Client: My target is an AAA family ATPase from Clostridioides: MAKKFIAIWGSPNSGKTTLSIKIAREFSLNKENVLIIFCDYLCPVINTVLPYSKEHDKSIGNVLSSISLERETIFENLITIDKNKYIATLGYKQSENLYSYPEYSSERVVTFFNMLKKMDCFDYVIVDCSSYFLNDQLTTIALEMASDVIRTITPDPKSISYFDSSLHLLIDQAFDISKHRPVLSIVRESDAINDIEEVYNIKNEICYLEEVREQFLCGELFSELVSKRKKIYNNQIKNIVSLISNQELKEKNRFFRKGKN

The starting binder is a nanobody: EVQLVESGGGLVQPGRSLTLSCAASGFTFSIYPMGWYRQAPGKQRELVAAISSGLTEYADSVKGRFTISRDNAKNSIYLQMNSLRPEDTALYYCAKSSIPLGKPRSSDLYLYWGQGTQVTVSS

This is the structural model for those sequences.
Amino acid sequence: MAKKFIAIWGSPNSGKTTLSIKIAREFSLNKENVLIIFCDYLCPVINTVLPYSKEHDKSIGNVLSSISLERETIFENLITIDKNKYIATLGYKQSENLYSYPEYSSERVVTFFNMLKKMDCFDYVIVDCSSYFLNDQLTTIALEMASDVIRTITPDPKSISYFDSSLHLLIDQAFDISKHRPVLSIVRESDAINDIEEVYNIKNEICYLEEVREQFLCGELFSELVSKRKKIYNNQIKNIVSLISNQELKEKNRFFRKGKN
Amino acid sequence: EVQLVESGGGLVQPGRSLTLSCAASGFTFSIYPMGWYRQAPGKQRELVAAISSGLTEYADSVKGRFTISRDNAKNSIYLQMNSLRPEDTALYYCAKSSIPLGKPRSSDLYLYWGQGTQVTVSS
């Protein structure tokens, strides 16, 4: 059985995909098998994060629309990472959209996630949620079924507006917001963060790092960081991992950044 | 396509040794975890040993007695079975993982296997 089923959810452009990949890399360093599920069907990310993949016909859409949901169907649609043998991915491919596949029920998603939780080949399942809360069944069901939710918040007015509008929808006990772990993402030195951290009870940050942005633009998010500031960023990722693995939080590794704009 | 051909089974006395071999073809051998399954009469098939590029893993019942190895140049895996017991009597299958994950121990990972080779340990 998977040790943890983790959802990464937050405001649009809050670094959910990046964080999902960086967390998966940390688990892989411990030689643990990780599945990342990329939920976004409006902005499919497989070709962005794996631009050199030759797996042209693989899609989560094939899994969710299949006649019979079986382990073989899941495995046939996984994309593995050449640079990291411990990580497999599943997501929509480029040029797919809402109409590429027949509709599937919420029960199909529940069955799919239950299969993943019961399979013993993945130690961790990470769901890179979309921001289309309640309009994306993968995201909605992941928020209900995950053991932990990493909530990504950026220090800007649109991110605040998103959560002000969305958090009331999570009052239903099925979502159990006590399992949410808020994280302030993409933090620059110039950002005014004290108020947002107080309002949302945020104890963990991820700094903006130009190298990470460059990795995203070049399809290298699965690669090691090499810049001199990598230690700060990597420690921030490790602190987030400790929240979901029950390791103690390293408070001395939290930094406010005063930076380059 | 995927072909897995086991050999080396036979009848042996308790306490003796056997080496099983599996020749593989039809896929890029070096990147896939490989394993040995066994099925005794009236029992479910179980994973005995698994090997990836960096890890080996064993069922508890065979630890210290069995050793899995691979030779990528020959597209083959081997199972050295020492100190054989009557309980080791089974049909032994070579297995290929469905995906190239680095941690090889998982029954769910192995969906392809050969016809098997019989090992009989007579008391």

Where do they meet?

Consultant: Mostly along the binder's CDR3 loop. The target offers a hydrophobic patch at Phe75 and Leu78, a helical Arg71, and loops carrying Asn33, Lys85, Tyr86 and the stretch from Met119 to Asp123. Numbering is sequential along each chain, with no antibody scheme. All the structures and outcomes here are computed predictions, not measurements.

Client: The first trial changes binder Ser98 to Ala, in CDR3. How does it fare?

Consultant: It is predicted to be very helpful, and this variant becomes the current lead. Both side chains rest against target Phe75, and binder Asp108 now also packs against target Asp120. Plausibly, a methyl group suits the aromatic ring better than a hydroxyl, which is costly to bury without a partner.

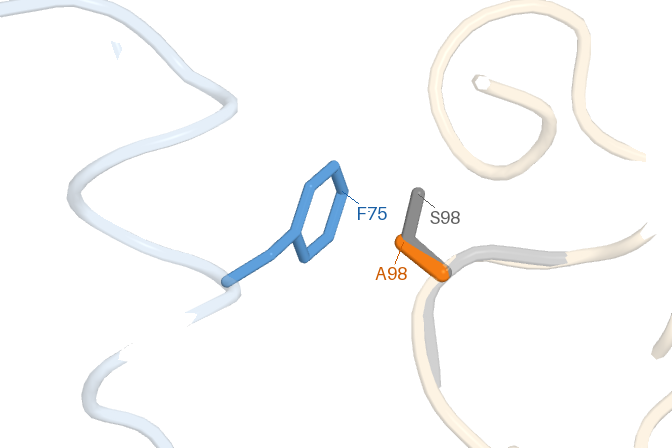
Binder Ser98 to Ala beside target Phe75, with the old side chain gray, the new one orange and the target blue. In every panel, a dashed line is a polar contact in that particular model; the text follows the consensus of the predictions, so the two can differ.

Client: What about binder Pro100 to Gln?

Consultant: That is predicted to be harmless but no gain, so Pro100 stays. Proline sits against target Thr80, whereas glutamine only grazes Thr80 and Lys85. Binder Leu101 picks up contact with target Cys121, which may offset the loss.

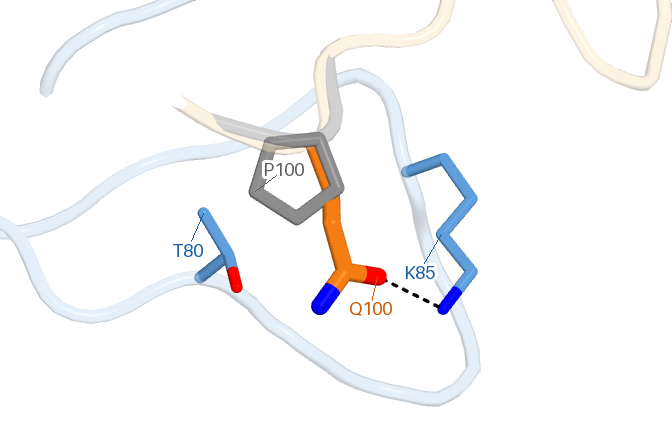
Binder Pro100 to Gln, with target Thr80 and Lys85.

Client: And binder Ala98 to Pro together with Asp108 to Glu?

Consultant: The pair is predicted to be very harmful. In the current lead, Ala98 touches target Phe75, while Asp108 forms a salt bridge with target Arg71 and hydrogen bonds with target Asp120. The variant has no reliable placement, so its contacts cannot be read. Proline could distort the loop, or the longer glutamate could overshoot its partners, but this trial cannot separate them.

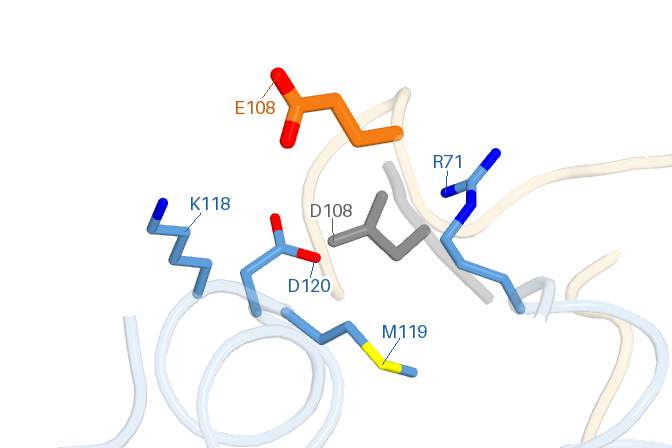
Binder Asp108 to Glu, with target Arg71, Lys118, Met119 and Asp120.

Client: What happens with binder Gly102 to Val?

Consultant: The predicted effect is severely harmful. Glycine makes a backbone-to-backbone hydrogen bond with target Lys85, and with valine the binding arrangement becomes uncertain. A branched side chain may crowd this spot or disfavor the backbone shape that glycine permits.

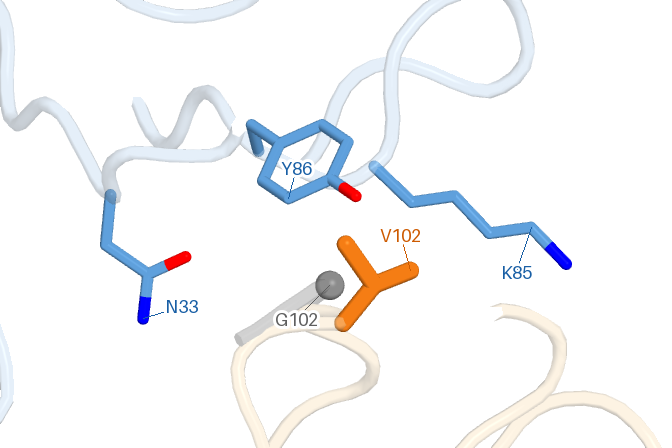
Binder Gly102 to Val, with target Asn33, Lys85 and Tyr86.

Client: Suppose the binder takes Pro100 to Thr and Gly102 to Met at once.

Consultant: Together they are predicted to be very harmful. Thr100 hydrogen bonds to target Thr80, where proline packs. Met102 keeps the backbone bond and leans on target Lys85 and Tyr86, and binder Leu101 reaches target Tyr86 and Ile87. Binder Ser53, however, loses a hydrogen bond to target Lys85. These contacts hardly explain so large a drop. The valine result casts suspicion on replacing glycine, though neither change is isolated.

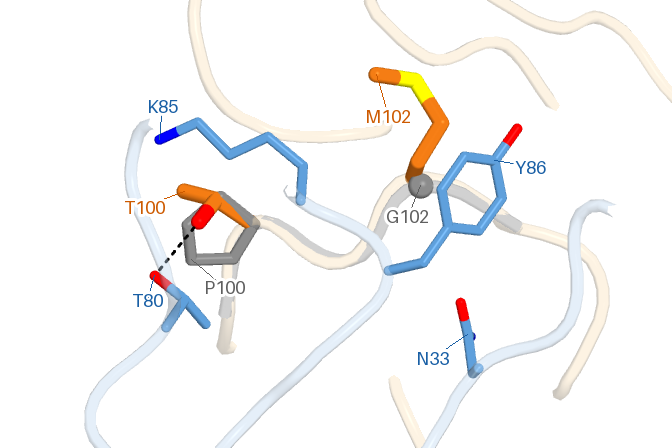
Binder Pro100 to Thr and Gly102 to Met, with target Asn33, Thr80, Lys85 and Tyr86.

Client: How about binder Ser107 to Arg with Leu109 to Met?

Consultant: This pair is predicted to be helpful, and both changes enter the current lead. Leu109 only brushes the target, while Met109 settles against its Phe75 and Cys121. Arg107 retains the backbone hydrogen bond to target Asp120 but gives up serine's side-chain bond. Elsewhere, binder Ile99 gains contact with target Leu78, and binder Ser106 loses a bond to the backbone of target Cys121. Flexible methionine may fill the hydrophobic patch better, but the credit belongs to the pair.

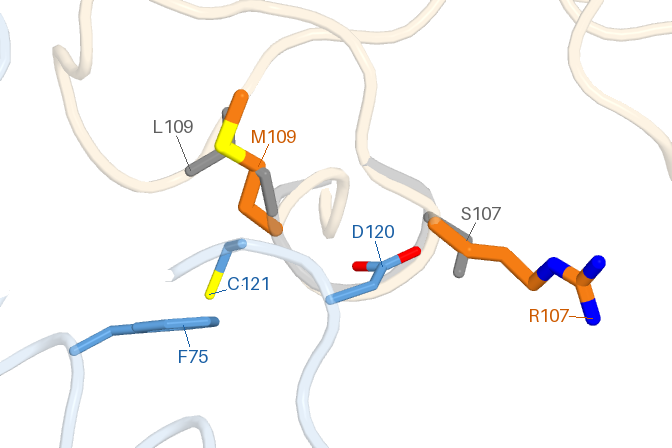
Binder Ser107 to Arg and Leu109 to Met, with target Phe75, Asp120 and Cys121.

Client: What does binder Lys103 to Leu do?

Consultant: It is predicted to be highly harmful. Lysine forms a salt bridge with target Asp123, lies against Tyr86 and bonds through its backbone to Asn33. The leucine variant cannot be placed with confidence. Leucine is shorter and uncharged, so the missing charge pair is a likely cause.

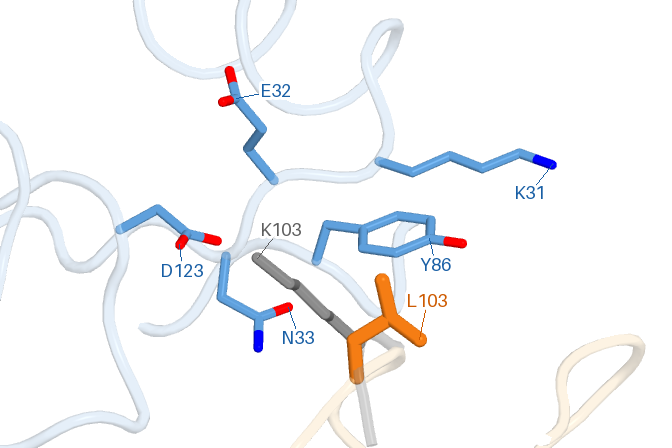
Binder Lys103 to Leu, with target Lys31, Glu32, Asn33, Tyr86 and Asp123.

Client: And binder Arg107 to Asn?

Consultant: Neutral, by prediction, so the current lead keeps arginine. Either residue bonds to target Asp120 through its backbone, which suggests that arginine's side chain matters little. Binder Asp108 adds packing against target Arg71, while binder Lys103 comes near the similarly charged target Lys3.

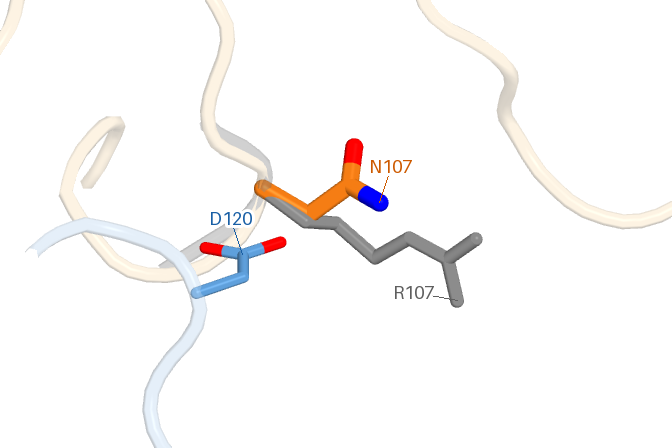
Binder Arg107 to Asn, with target Asp120.

Client: What comes of binder Leu101 to Trp?

Consultant: That change is predicted to be harmful. Leucine nestles against target Asn33 and Phe122. Tryptophan keeps both, spreads onto target Thr80, Tyr86, Ile87, Ala88 and Cys121, and hydrogen bonds to the target backbone. Yet binder Ile99 loses target Leu78, binder Pro100 loses target Thr80, and binder Ser106 shifts its bond from the side chain of target Asp120 to its backbone. The bulky ring seems to gain contacts by displacing its neighbors.

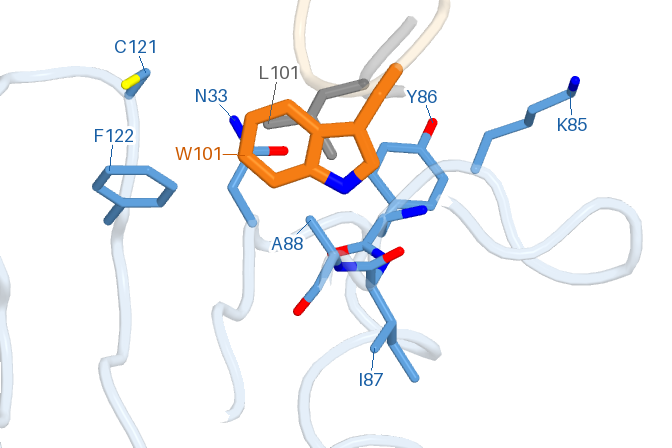
Binder Leu101 to Trp, with target Asn33, Lys85, Tyr86, Ile87, Ala88, Cys121 and Phe122.

Client: How does binder Ser106 to Gly fare?

Consultant: It is predicted to be helpful and joins the current lead. Serine hydrogen bonds to target Asp120 and packs against Asp120 and Cys121, while glycine scarcely touches either. The contacts do not explain the gain, though glycine may let the loop turn with less strain.

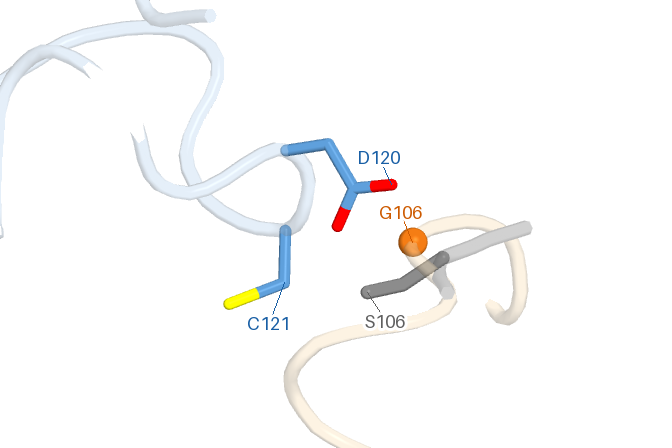
Binder Ser106 to Gly, with target Asp120 and Cys121.

Client: Over in the binder's CDR2, what about Leu55 to Arg?

Consultant: The prediction is a harmless change with no benefit, so leucine remains. Packing against target Lys31 gives way to a hydrogen bond with that residue's backbone, and binder Asp108 gains contact with target Met119. It looks like an even trade.

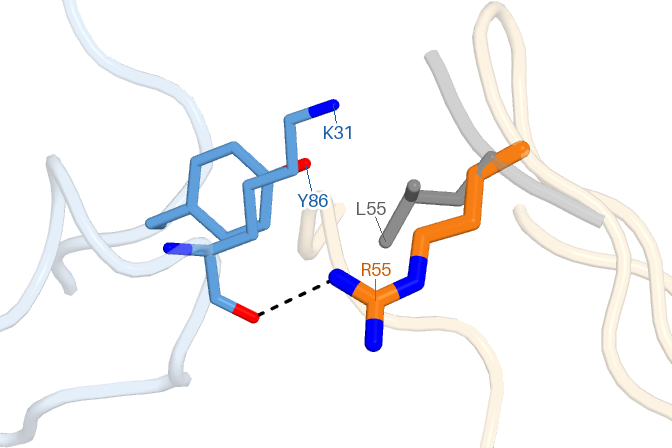
Binder Leu55 to Arg, with target Lys31 and Tyr86.

Client: And binder Asp108 to Tyr?

Consultant: Tyrosine is predicted to be very harmful here. The residue's backbone still bonds to target Arg71 and Asp120, and it packs against both, as well as Met119. Gone are the salt bridge to Arg71 and the side-chain bond to the backbone of Asp120. The small carboxylate appears valuable despite the negative charge of Asp120 nearby.

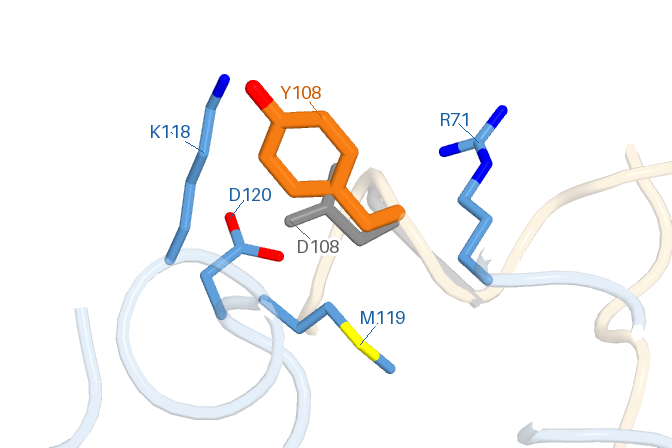
Binder Asp108 to Tyr, with target Arg71, Lys118, Met119 and Asp120.

Client: What if binder Ser53 to Glu is combined with Leu101 to Glu?

Consultant: The combination is predicted to be severely harmful. Ser53, in CDR2, only skims target Lys85, while Leu101 rests on target Asn33 and Phe122. No trustworthy arrangement emerges for the variant. A charge beside the phenylalanine ring is a plausible problem, but either change could be responsible.

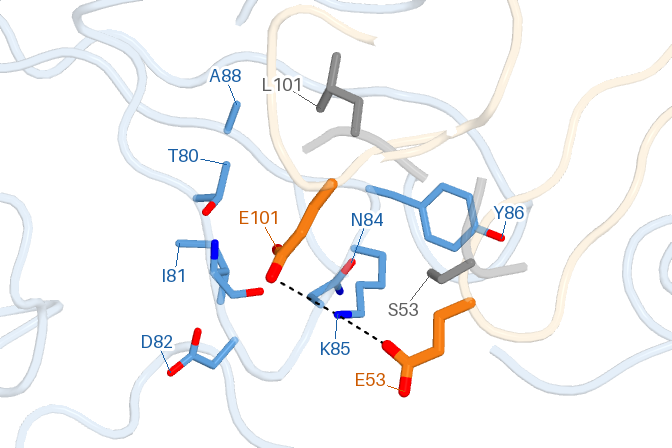
Binder Ser53 to Glu and Leu101 to Glu, with target residues including Thr80, Asp82, Lys85 and Tyr86.

Client: How about binder Ile99 to Leu?

Consultant: It is predicted to be harmless, without improving on the current lead, so isoleucine stays. Both isomers cover target Phe75 and Leu78, although binder Ala98 loses its contact with Phe75. The patch seems to accept either shape.

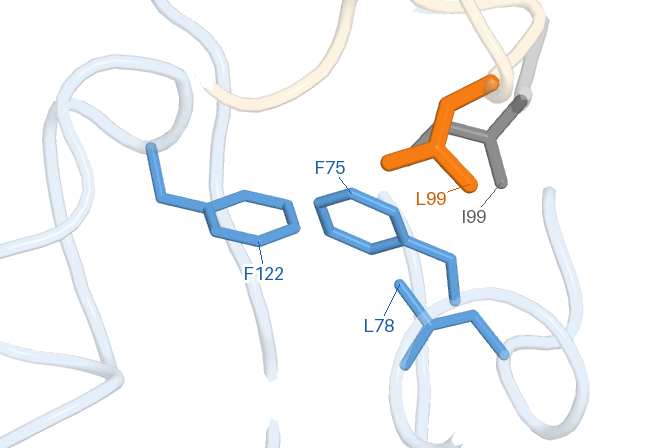
Binder Ile99 to Leu, with target Phe75, Leu78 and Phe122.

Client: Which design ranks best overall?

Consultant: The one carrying Ser98 to Ala, Ser106 to Gly, Ser107 to Arg and Leu109 to Met. It is predicted to be far better than the start, with a confidently modelled interface.

Its sequence is: EVQLVESGGGLVQPGRSLTLSCAASGFTFSIYPMGWYRQAPGKQRELVAAISSGLTEYADSVKGRFTISRDNAKNSIYLQMNSLRPEDTALYYCAKSAIPLGKPRGRDMYLYWGQGTQVTVSS

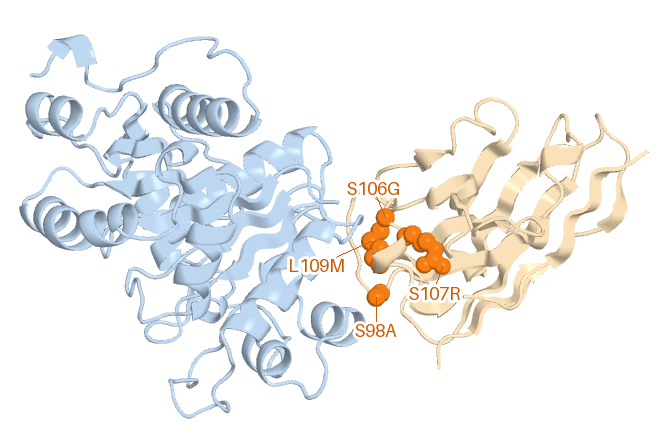
The final complex, with the target pale blue, the binder pale orange and side chains that differ from the start as orange spheres.

Client: So what does this target want from a binder?

Consultant: The predictions favor a CDR3 that combines hydrophobic packing with two charged anchors. Binder Ala98, Ile99 or Leu99, Met109 and Leu111 cover target Phe75, while a moderately sized Leu101 meets target Phe122. Binder Lys103 pairs with target Asp123, and binder Asp108 with target Arg71. Glycine is favored at binder positions 102 and 106, and positions 55, 100 and 107 each tolerate the single change tried.

The predictions argue against replacing either charged anchor with a hydrophobic residue, or adding bulk at binder positions 101 and 102. At this site, a loop that fits appears to count for more than extra contacts.